# Binder design against a Clostridiaceae 5-formyltetrahydrofolate cyclo-ligase

The target was 5-formyltetrahydrofolate cyclo-ligase from Clostridiaceae.

Target sequence: MKSDLRKKIKNIRNNMDITNKMNLDNLIYNRIINSKNYIKSKMIFVYVSLKEEVDTHRLINKALLDGKSVCVPKIISKDEGMEAIKINKFQDLHKSKYDILEPLNFENKVDREYIDLILIPGISFDLKGGRIGYGGGFYDRFLNYNNLHSKNIGLCYEFQIVKKVPMDGFDMGVHGIITESREMYFN

Starting minibinder sequence: MTKEEEIKTLETFAENNPYIIDKVKKLVKKKYGIDVTEKELKKLLLKWYFEGLPIEQAIELLKKE

The two are predicted to dock like this:
Amino acid sequence: MKSDLRKKIKNIRNNMDITNKMNLDNLIYNRIINSKNYIKSKMIFVYVSLKEEVDTHRLINKALLDGKSVCVPKIISKDEGMEAIKINKFQDLHKSKYDILEPLNFENKVDREYIDLILIPGISFDLKGGRIGYGGGFYDRFLNYNNLHSKNIGLCYEFQIVKKVPMDGFDMGVHGIITESREMYFN
Amino acid sequence: MTKEEEIKTLETFAENNPYIIDKVKKLVKKKYGIDVTEKELKKLLLKWYFEGLPIEQAIELLKKE
Repeated sequence: MKSDLRKKIKNIRNNMDITNKMNLDNLIYNRIINSKNYIKSKMIFVYVSLKEEVDTHRLINKALLDGKSVCVPKIISKDEGMEAIKINKFQDLHKSKYDILEPLNFENKVDREYIDLILIPGISFDLKGGRIGYGGGFYDRFLNYNNLHSKNIGLCYEFQIVKKVPMDGFDMGVHGIITESREMYFN
Repeated sequence: MTKEEEIKTLETFAENNPYIIDKVKKLVKKKYGIDVTEKELKKLLLKWYFEGLPIEQAIELLKKE
């Protein structure tokens, strides 16, 4: 069920017209930077987008220019998950062998309790805060933390919203979603 | 932020998003029949990337009077 939904949504996302993607990313970018959670945040944890994801490269640069602290994921391993690593400029990021941009080392690790805003990728979301990730459980493990005080916001396109996400007992949801069309928060 | 810092940020974006750069070049060629210069490309991308204009509008402004 999750794997079928991942395959379907990935296919749609991977086949987006690039011009359409650029315009949708511009709309999402503008919604993020004008949102109250972004404006009041001091420490943002944000994924560094792959080609098919909602763009965050522009957002990362904007947050740094606005004087915010920005941290990004660095993968330890499939089994150990990831850490949030503070960067000072986008140029601190370097391509891994998988074409994923990440910091060179773990020296600037940020404790999760200091993060105000987490911008979360996903394959699919629902309107109750359900989220389907890429299958590795990285965000589910990262978000499963007792002293997490951040607002956890998914970034996606409208076509990634489904009626109901099948949630397992270890799956972690989001507090809201931002799309090209709207900003939604859940309780 | 300085103009030099804006240019470096855009260059880093372009290095990591060559498919976007390729698409923009094709759109300009389709609309105007020209091969965009590096200088024109940078101006166009600054309008889209920093000013937030939709890419089609930024391309239309390339031939401003």

None of these binders was made or assayed, so all structures and effects on binding are predictions.

Design 1. The starting binder's Met1 was changed to Leu, Thr9 to Ile and Asn16 to Gln. Predicted affinity fell sharply, and the start remained the running best. The original residues, in or just before helix 1, had rested against the target's Leu65, Asn61 and Leu101, respectively. Although the swaps were chemically modest, the variant could not be placed reliably on the target, and the loss could not be traced to any one of them.

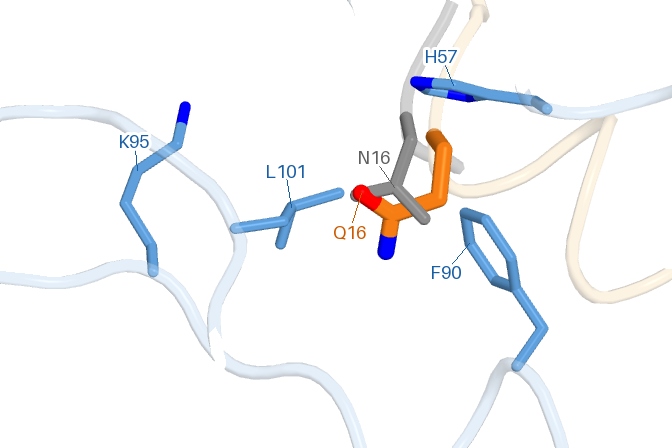
Asn16 to Gln, with the old side chain in gray, the new one in orange, and the target's His57, Phe90, Lys95 and Leu101 in blue. Throughout, dashed lines are the polar contacts of just the one model drawn; the text goes by what most predictions agree on, which may be fewer bonds.

Design 2. Swapping the binder's Phe13 to Lys, Asn17 to Gln and Tyr49 to Leu gave a far poorer predicted binder than the start, with no dependable binding position. Phe13 in helix 1 had lain against the target's His57, to which the loop residue Asn17 hydrogen-bonded. Tyr49 in helix 3 had met the target's Arg58 through packing and a backbone hydrogen bond, and had also hydrogen-bonded to its Asn61. Removing two rings and placing a positive charge near Arg58 may have hurt, but the swaps were not separated.

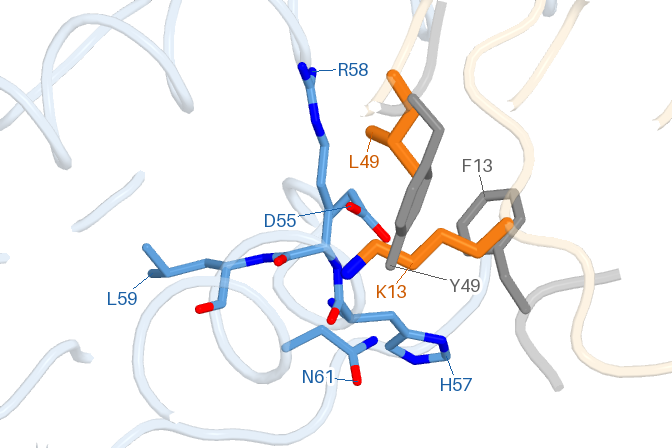
Tyr49 to Leu and Phe13 to Lys, laid onto the earlier design's pose, with the target's Asp55, His57, Arg58, Leu59 and Asn61.

Design 3. The binder's Phe13 was changed to Tyr, Leu27 to Ala and Pro54 to Met. The modelled interface improved greatly, and this became the running best, with all three swaps carried forward. Tyr13 kept the contact with the target's His57, extended it to Asp55 and Arg58, and hydrogen-bonded to Asp55, as its added hydroxyl would allow. In the loop before helix 4, Pro54 had only grazed the target's Asn23, whereas the longer, flexible Met54 lay across Asn23, Asn26 and Leu27. Binder position 27, in helix 2, made only glancing contact before and after. The new contacts suggested Tyr13 and Met54 as contributors, although the gain belonged to the set.

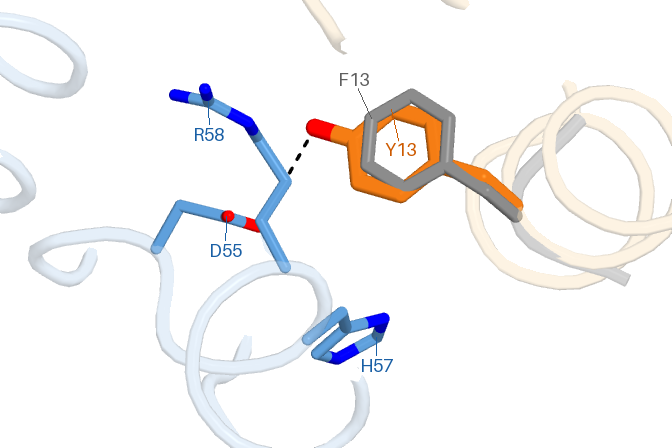
Phe13 to Tyr beside the target's Asp55, His57 and Arg58.

Design 4. With Asn16 changed to Trp, Ile20 to Leu and Leu45 to His, the binder was expected to be much weaker than the running best. Asn16 had touched the target's Phe90 and Leu101, while Ile20 in helix 2 sat against its Met22 and Leu45 in helix 3 brushed that same methionine. No credible complex emerged. A bulky ring at 16 or a polar residue at 45 could have disturbed the fit, but neither was tried alone.

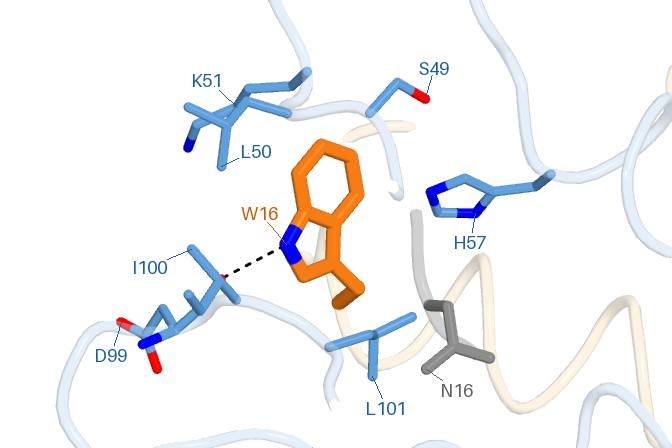
Asn16 to Trp among the target's Ser49, Leu50, Lys51, His57, Asp99, Ile100 and Leu101.

Design 5. A single swap in the binder, Tyr13 to Met, was plainly inferior by the score. Tyr13 had hydrogen-bonded to the target's Asp55 and covered Asp55, His57 and Arg58, but Met13 held no consistent contact. Its neighbours shifted too: the binder's Thr12 left the target's Gln91 for Phe90, and the binder's Asn16 left Phe90 for His57. This partly polar patch appeared to favor a flat ring with a hydroxyl over a flexible nonpolar chain.

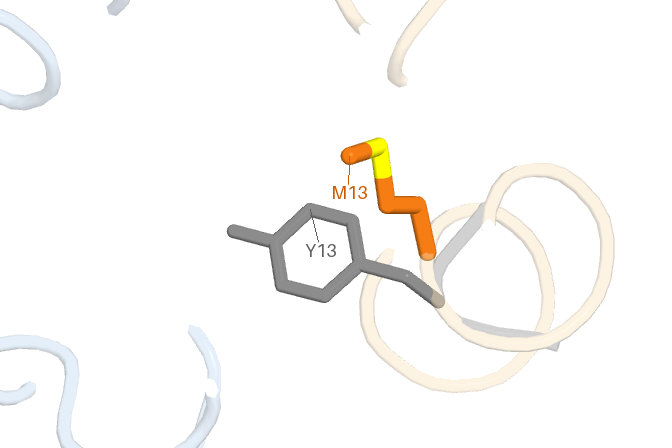
Tyr13 to Met, with the old binder laid onto the new pose and no target residue close enough to be drawn.

Design 6. The binder's Tyr19 went to Glu, Trp48 to Asp and Met54 to Gln. The modelled interface deteriorated badly, leaving the binder's position uncertain. Tyr19 in helix 2 had leaned on the target's Lys51, and Met54 on its Asn23, Asn26 and Leu27. Trp48 in helix 3 had spanned the target's Met22, Asn26 and Arg58, with hydrogen bonds to the Met22 backbone and, through a backbone link, to Asn26. All three replacements traded packing surface for polarity, which probably left too little to bury against the target.

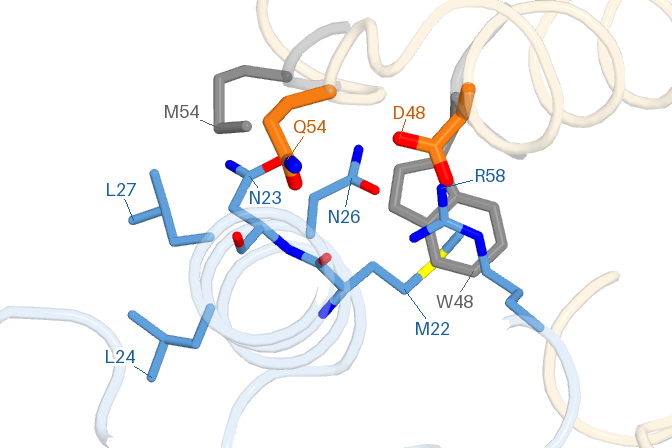
Trp48 to Asp and Met54 to Gln, laid onto the earlier design's pose, with the target's Met22, Asn23, Leu24, Asn26, Leu27 and Arg58.

Design 7. Changing the binder's Lys31 to Met lowered predicted affinity by a clear margin. From helix 2, the lysine had formed a salt bridge with the target's Asp17 and hydrogen bonds with Thr19 and Asn20. Methionine only skimmed Thr19. Since it offered similar reach without the charged amino group, the loss pointed to a need for positive charge and hydrogen-bond donors here.

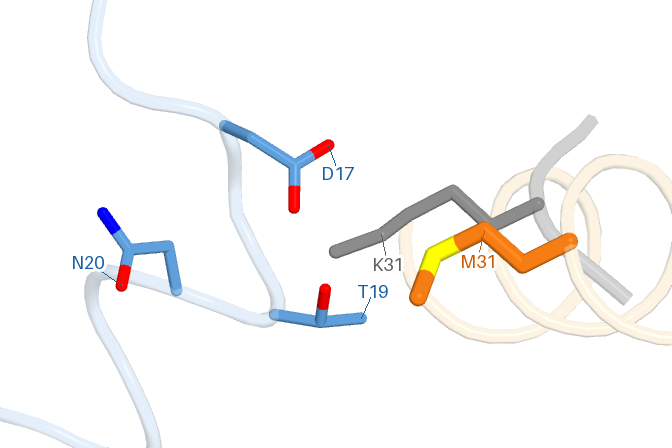
Lys31 to Met near the target's Asp17, Thr19 and Asn20.

Design 8. Trp48 to Asp, this time alone, produced a far poorer predicted binder with no convincing placement. Aspartate could neither cover the target's Met22, Asn26 and Arg58 as the indole ring had, nor donate a side-chain hydrogen bond to the Met22 backbone. Its negative charge evidently did not compensate, despite the nearby arginine. This swap was enough to account for design 6, though that did not clear the other two made there.

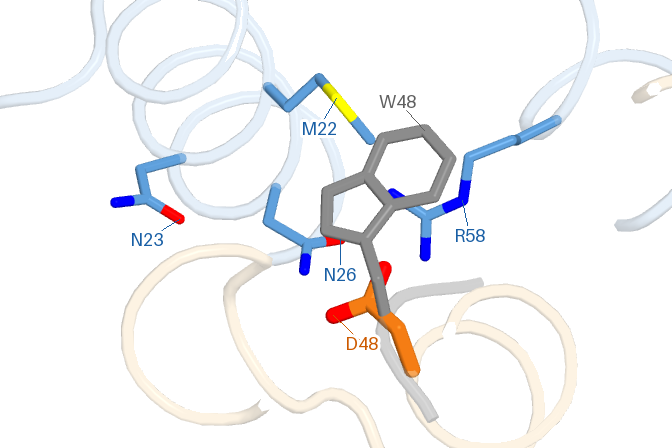
Trp48 to Asp, laid onto the earlier design's pose, with the target's Met22, Asn23, Asn26 and Arg58.

Design 9. When the binder's Tyr19 became Phe, predicted affinity was essentially unchanged, and design 3 stayed the running best. Tyrosine had rested on the target's Lys51, while phenylalanine made no lasting contact. As in design 5, the binder's Thr12 moved from the target's Gln91 to Phe90, and the binder's Asn16 lost Phe90. These contacts therefore seemed dispensable, which strengthened the case that design 5 had suffered from losing Tyr13's own interactions.

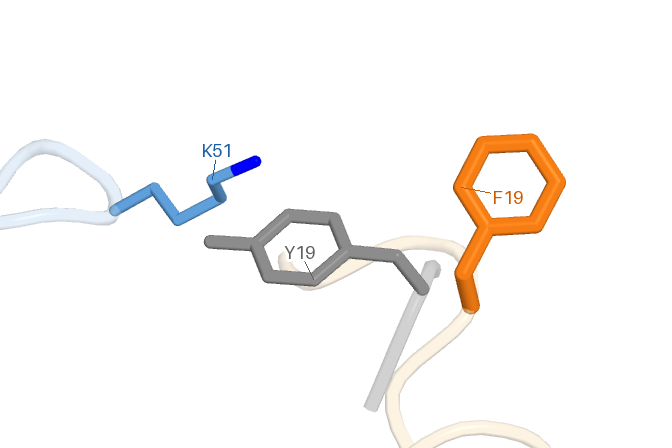
Tyr19 to Phe beside the target's Lys51.

Design 10. Three binder tyrosines were swapped: Tyr13 to Asn, Tyr19 to Gln and Tyr49 to Asp. The result was greatly inferior by the score and had no well-defined complex. The rings at 13 and 49 had together covered the target's Asp55, His57, Arg58 and Asn61, while Tyr19 met Lys51. The smaller replacements could still form hydrogen bonds in principle, but probably lacked the reach and surface to hold this region. Their individual effects were unresolved.

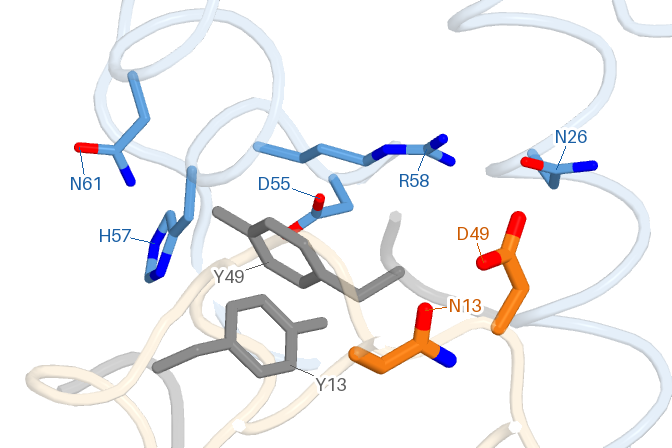
Tyr49 to Asp and Tyr13 to Asn with the target's Asn26, Asp55, His57, Arg58 and Asn61.

Design 11. The binder's Thr9 was changed to Val, Glu40 to Asp and Met54 back to Pro. Predicted affinity dropped steeply, and no trustworthy arrangement was found. Thr9 had been only marginally in touch with the target's Asn61, and Glu40 in helix 3 had no regular partner. Losing Met54's cover of the target's Asn23, Asn26 and Leu27 was thus the most visible suspect. However, the starting binder had docked with Pro54, so the other swaps may have mattered too.

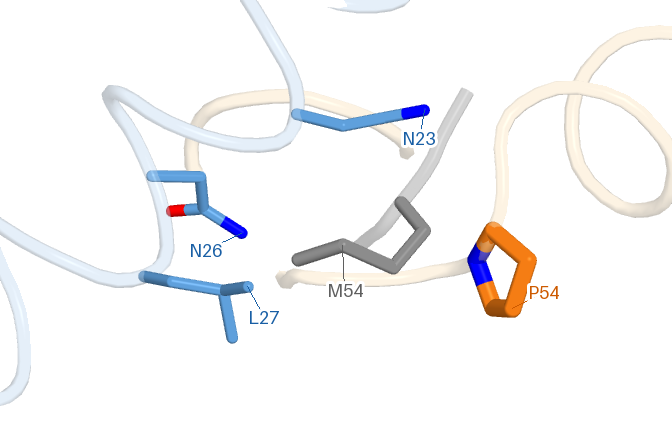
Met54 to Pro near the target's Asn23, Asn26 and Leu27.

Design 12. Swapping the binder's Leu61 to Glu gave a clearly better predicted binder. It became the running best, and Glu61 was carried forward. Neither residue at this helix 4 position made a sustained contact with the target, so the contacts did not explain the gain. An effect on the binder's own structure or overall charge was possible.

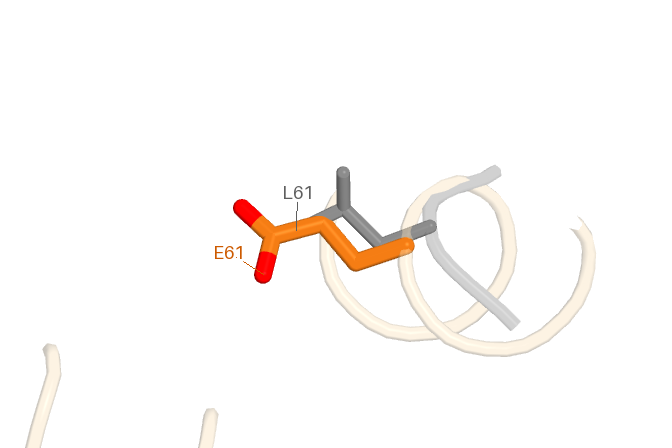
Leu61 to Glu, with no target residue close enough to be drawn.

Design 13. The binder's Thr9 went to Ile, Asn17 to Ser and Met54 to Phe, and the modelled interface deteriorated greatly relative to design 12. Ile9 brushed the target's Asn61 just as threonine had, and Phe54 kept methionine's contacts with the target's Asn23 and Leu27. Ser17, however, lost the hydrogen bond to the target's His57. Elsewhere, the binder's Trp48 came away from the target's Arg58, and the binder's Thr12 gained Phe90. Of the swapped positions, 17 showed the most obvious damage.

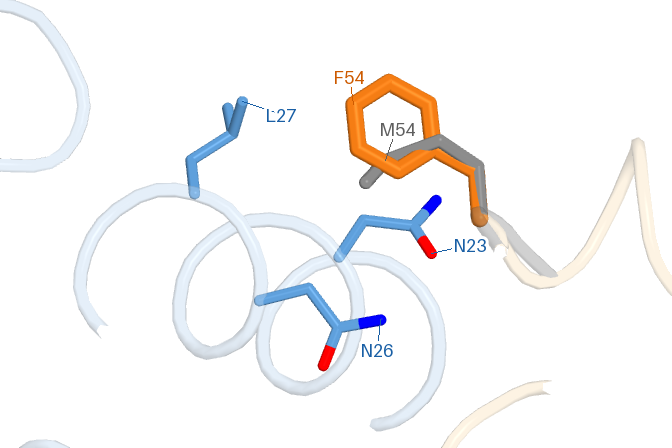
Met54 to Phe beside the target's Asn23, Asn26 and Leu27.

Design 14. With only Asn17 changed to Ser, the binder was again expected to be much weaker. Asparagine had hydrogen-bonded to the target's His57 from the loop after helix 1, whereas serine scarcely reached it. The shorter side chain probably could not span the gap, so polarity alone was insufficient. This swap could account for design 13 without any contribution from Ile9 or Phe54, whose own effects remained unknown.

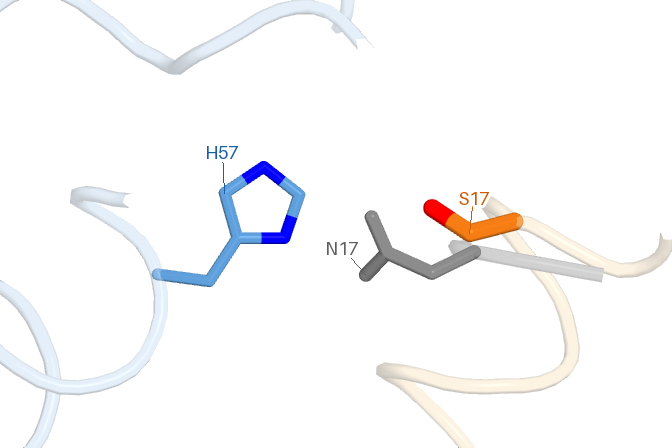
Asn17 to Ser next to the target's His57.

Design 15. The binder's Glu56 was swapped to Leu, and predicted affinity fell heavily. Near the start of helix 4, glutamate had hydrogen-bonded to the target's Asn23. Leucine had no group able to make that bond, and the binder no longer settled into a reliable position. The loss was large for that bond alone, so glutamate may also have steadied the helix's start, as acidic residues often do.

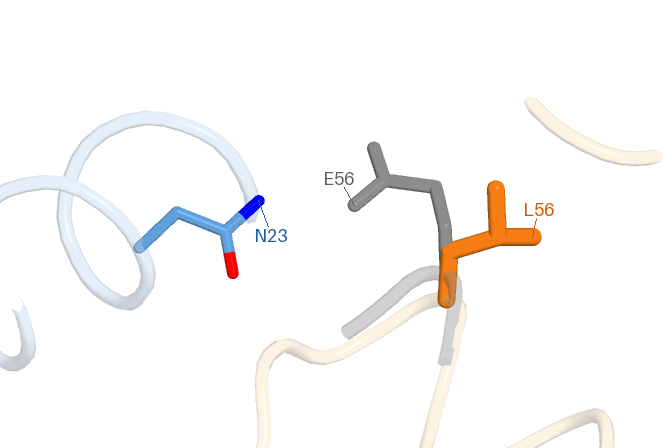
Glu56 to Leu next to the target's Asn23.

Design 16. Changing the binder's Tyr13 to Asn, Lys23 to Gln and Ala27 to His gave a far poorer predicted binder whose placement was unresolved. Lys23 in helix 2 had lain against the target's Ile18, close to the like charge of Lys51, and Ala27 had lightly touched the target's Asp17, Ile18 and Thr19. Any relief of repulsion from Gln23 was not apparent. Losing Tyr13's contacts with the target's Asp55, His57 and Arg58 was a likely cause, given design 5, although His27 might also have crowded the interface.

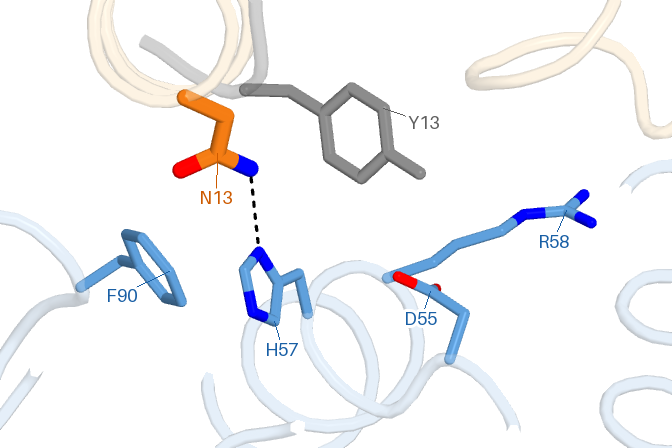
Tyr13 to Asn with the target's Asp55, His57, Arg58 and Phe90.

Design 12 was the best overall, a far better predicted binder than the start, with a confidently modelled interface. It carried Phe13 to Tyr, Leu27 to Ala, Pro54 to Met and Leu61 to Glu.

Final sequence: MTKEEEIKTLETYAENNPYIIDKVKKAVKKKYGIDVTEKELKKLLLKWYFEGLMIEQAIEELKKE

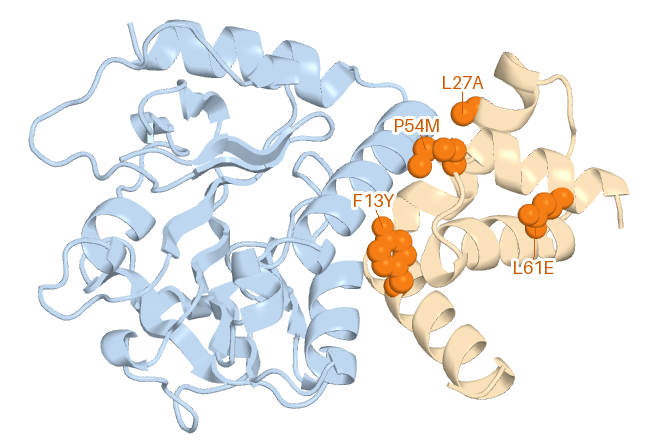
The whole final complex, with the target in pale blue, the binder in pale orange and the side chains that differ from the start as orange spheres.

The predictions favored a binder that gripped two neighbouring patches of the target. Around the target's Met22, Asn23, Asn26 and Leu27, they favored a large hydrogen-bonding ring at binder position 48 (Trp) and a hydrogen-bond acceptor at 56 (Glu). The binder's Met54 and Ile55 added nonpolar cover, and positions 52, 53 and 55 made backbone hydrogen bonds, though none was tested alone. Around the target's Asp55, His57, Arg58 and Asn61, they favored Tyr at 13 and a polar side chain with asparagine's reach at 17. The binder's Tyr49 also sat there, but was only replaced alongside other residues.

At the edge, the predictions favored a positive Lys31 facing the target's Asp17. Away from the target, they preferred Glu to Leu at binder position 61, while position 19 tolerated either Tyr or Phe. They argued against giving up the rings at binder positions 13 and 48, shortening Asn17, or replacing the charged Lys31 and Glu56 with nonpolar residues.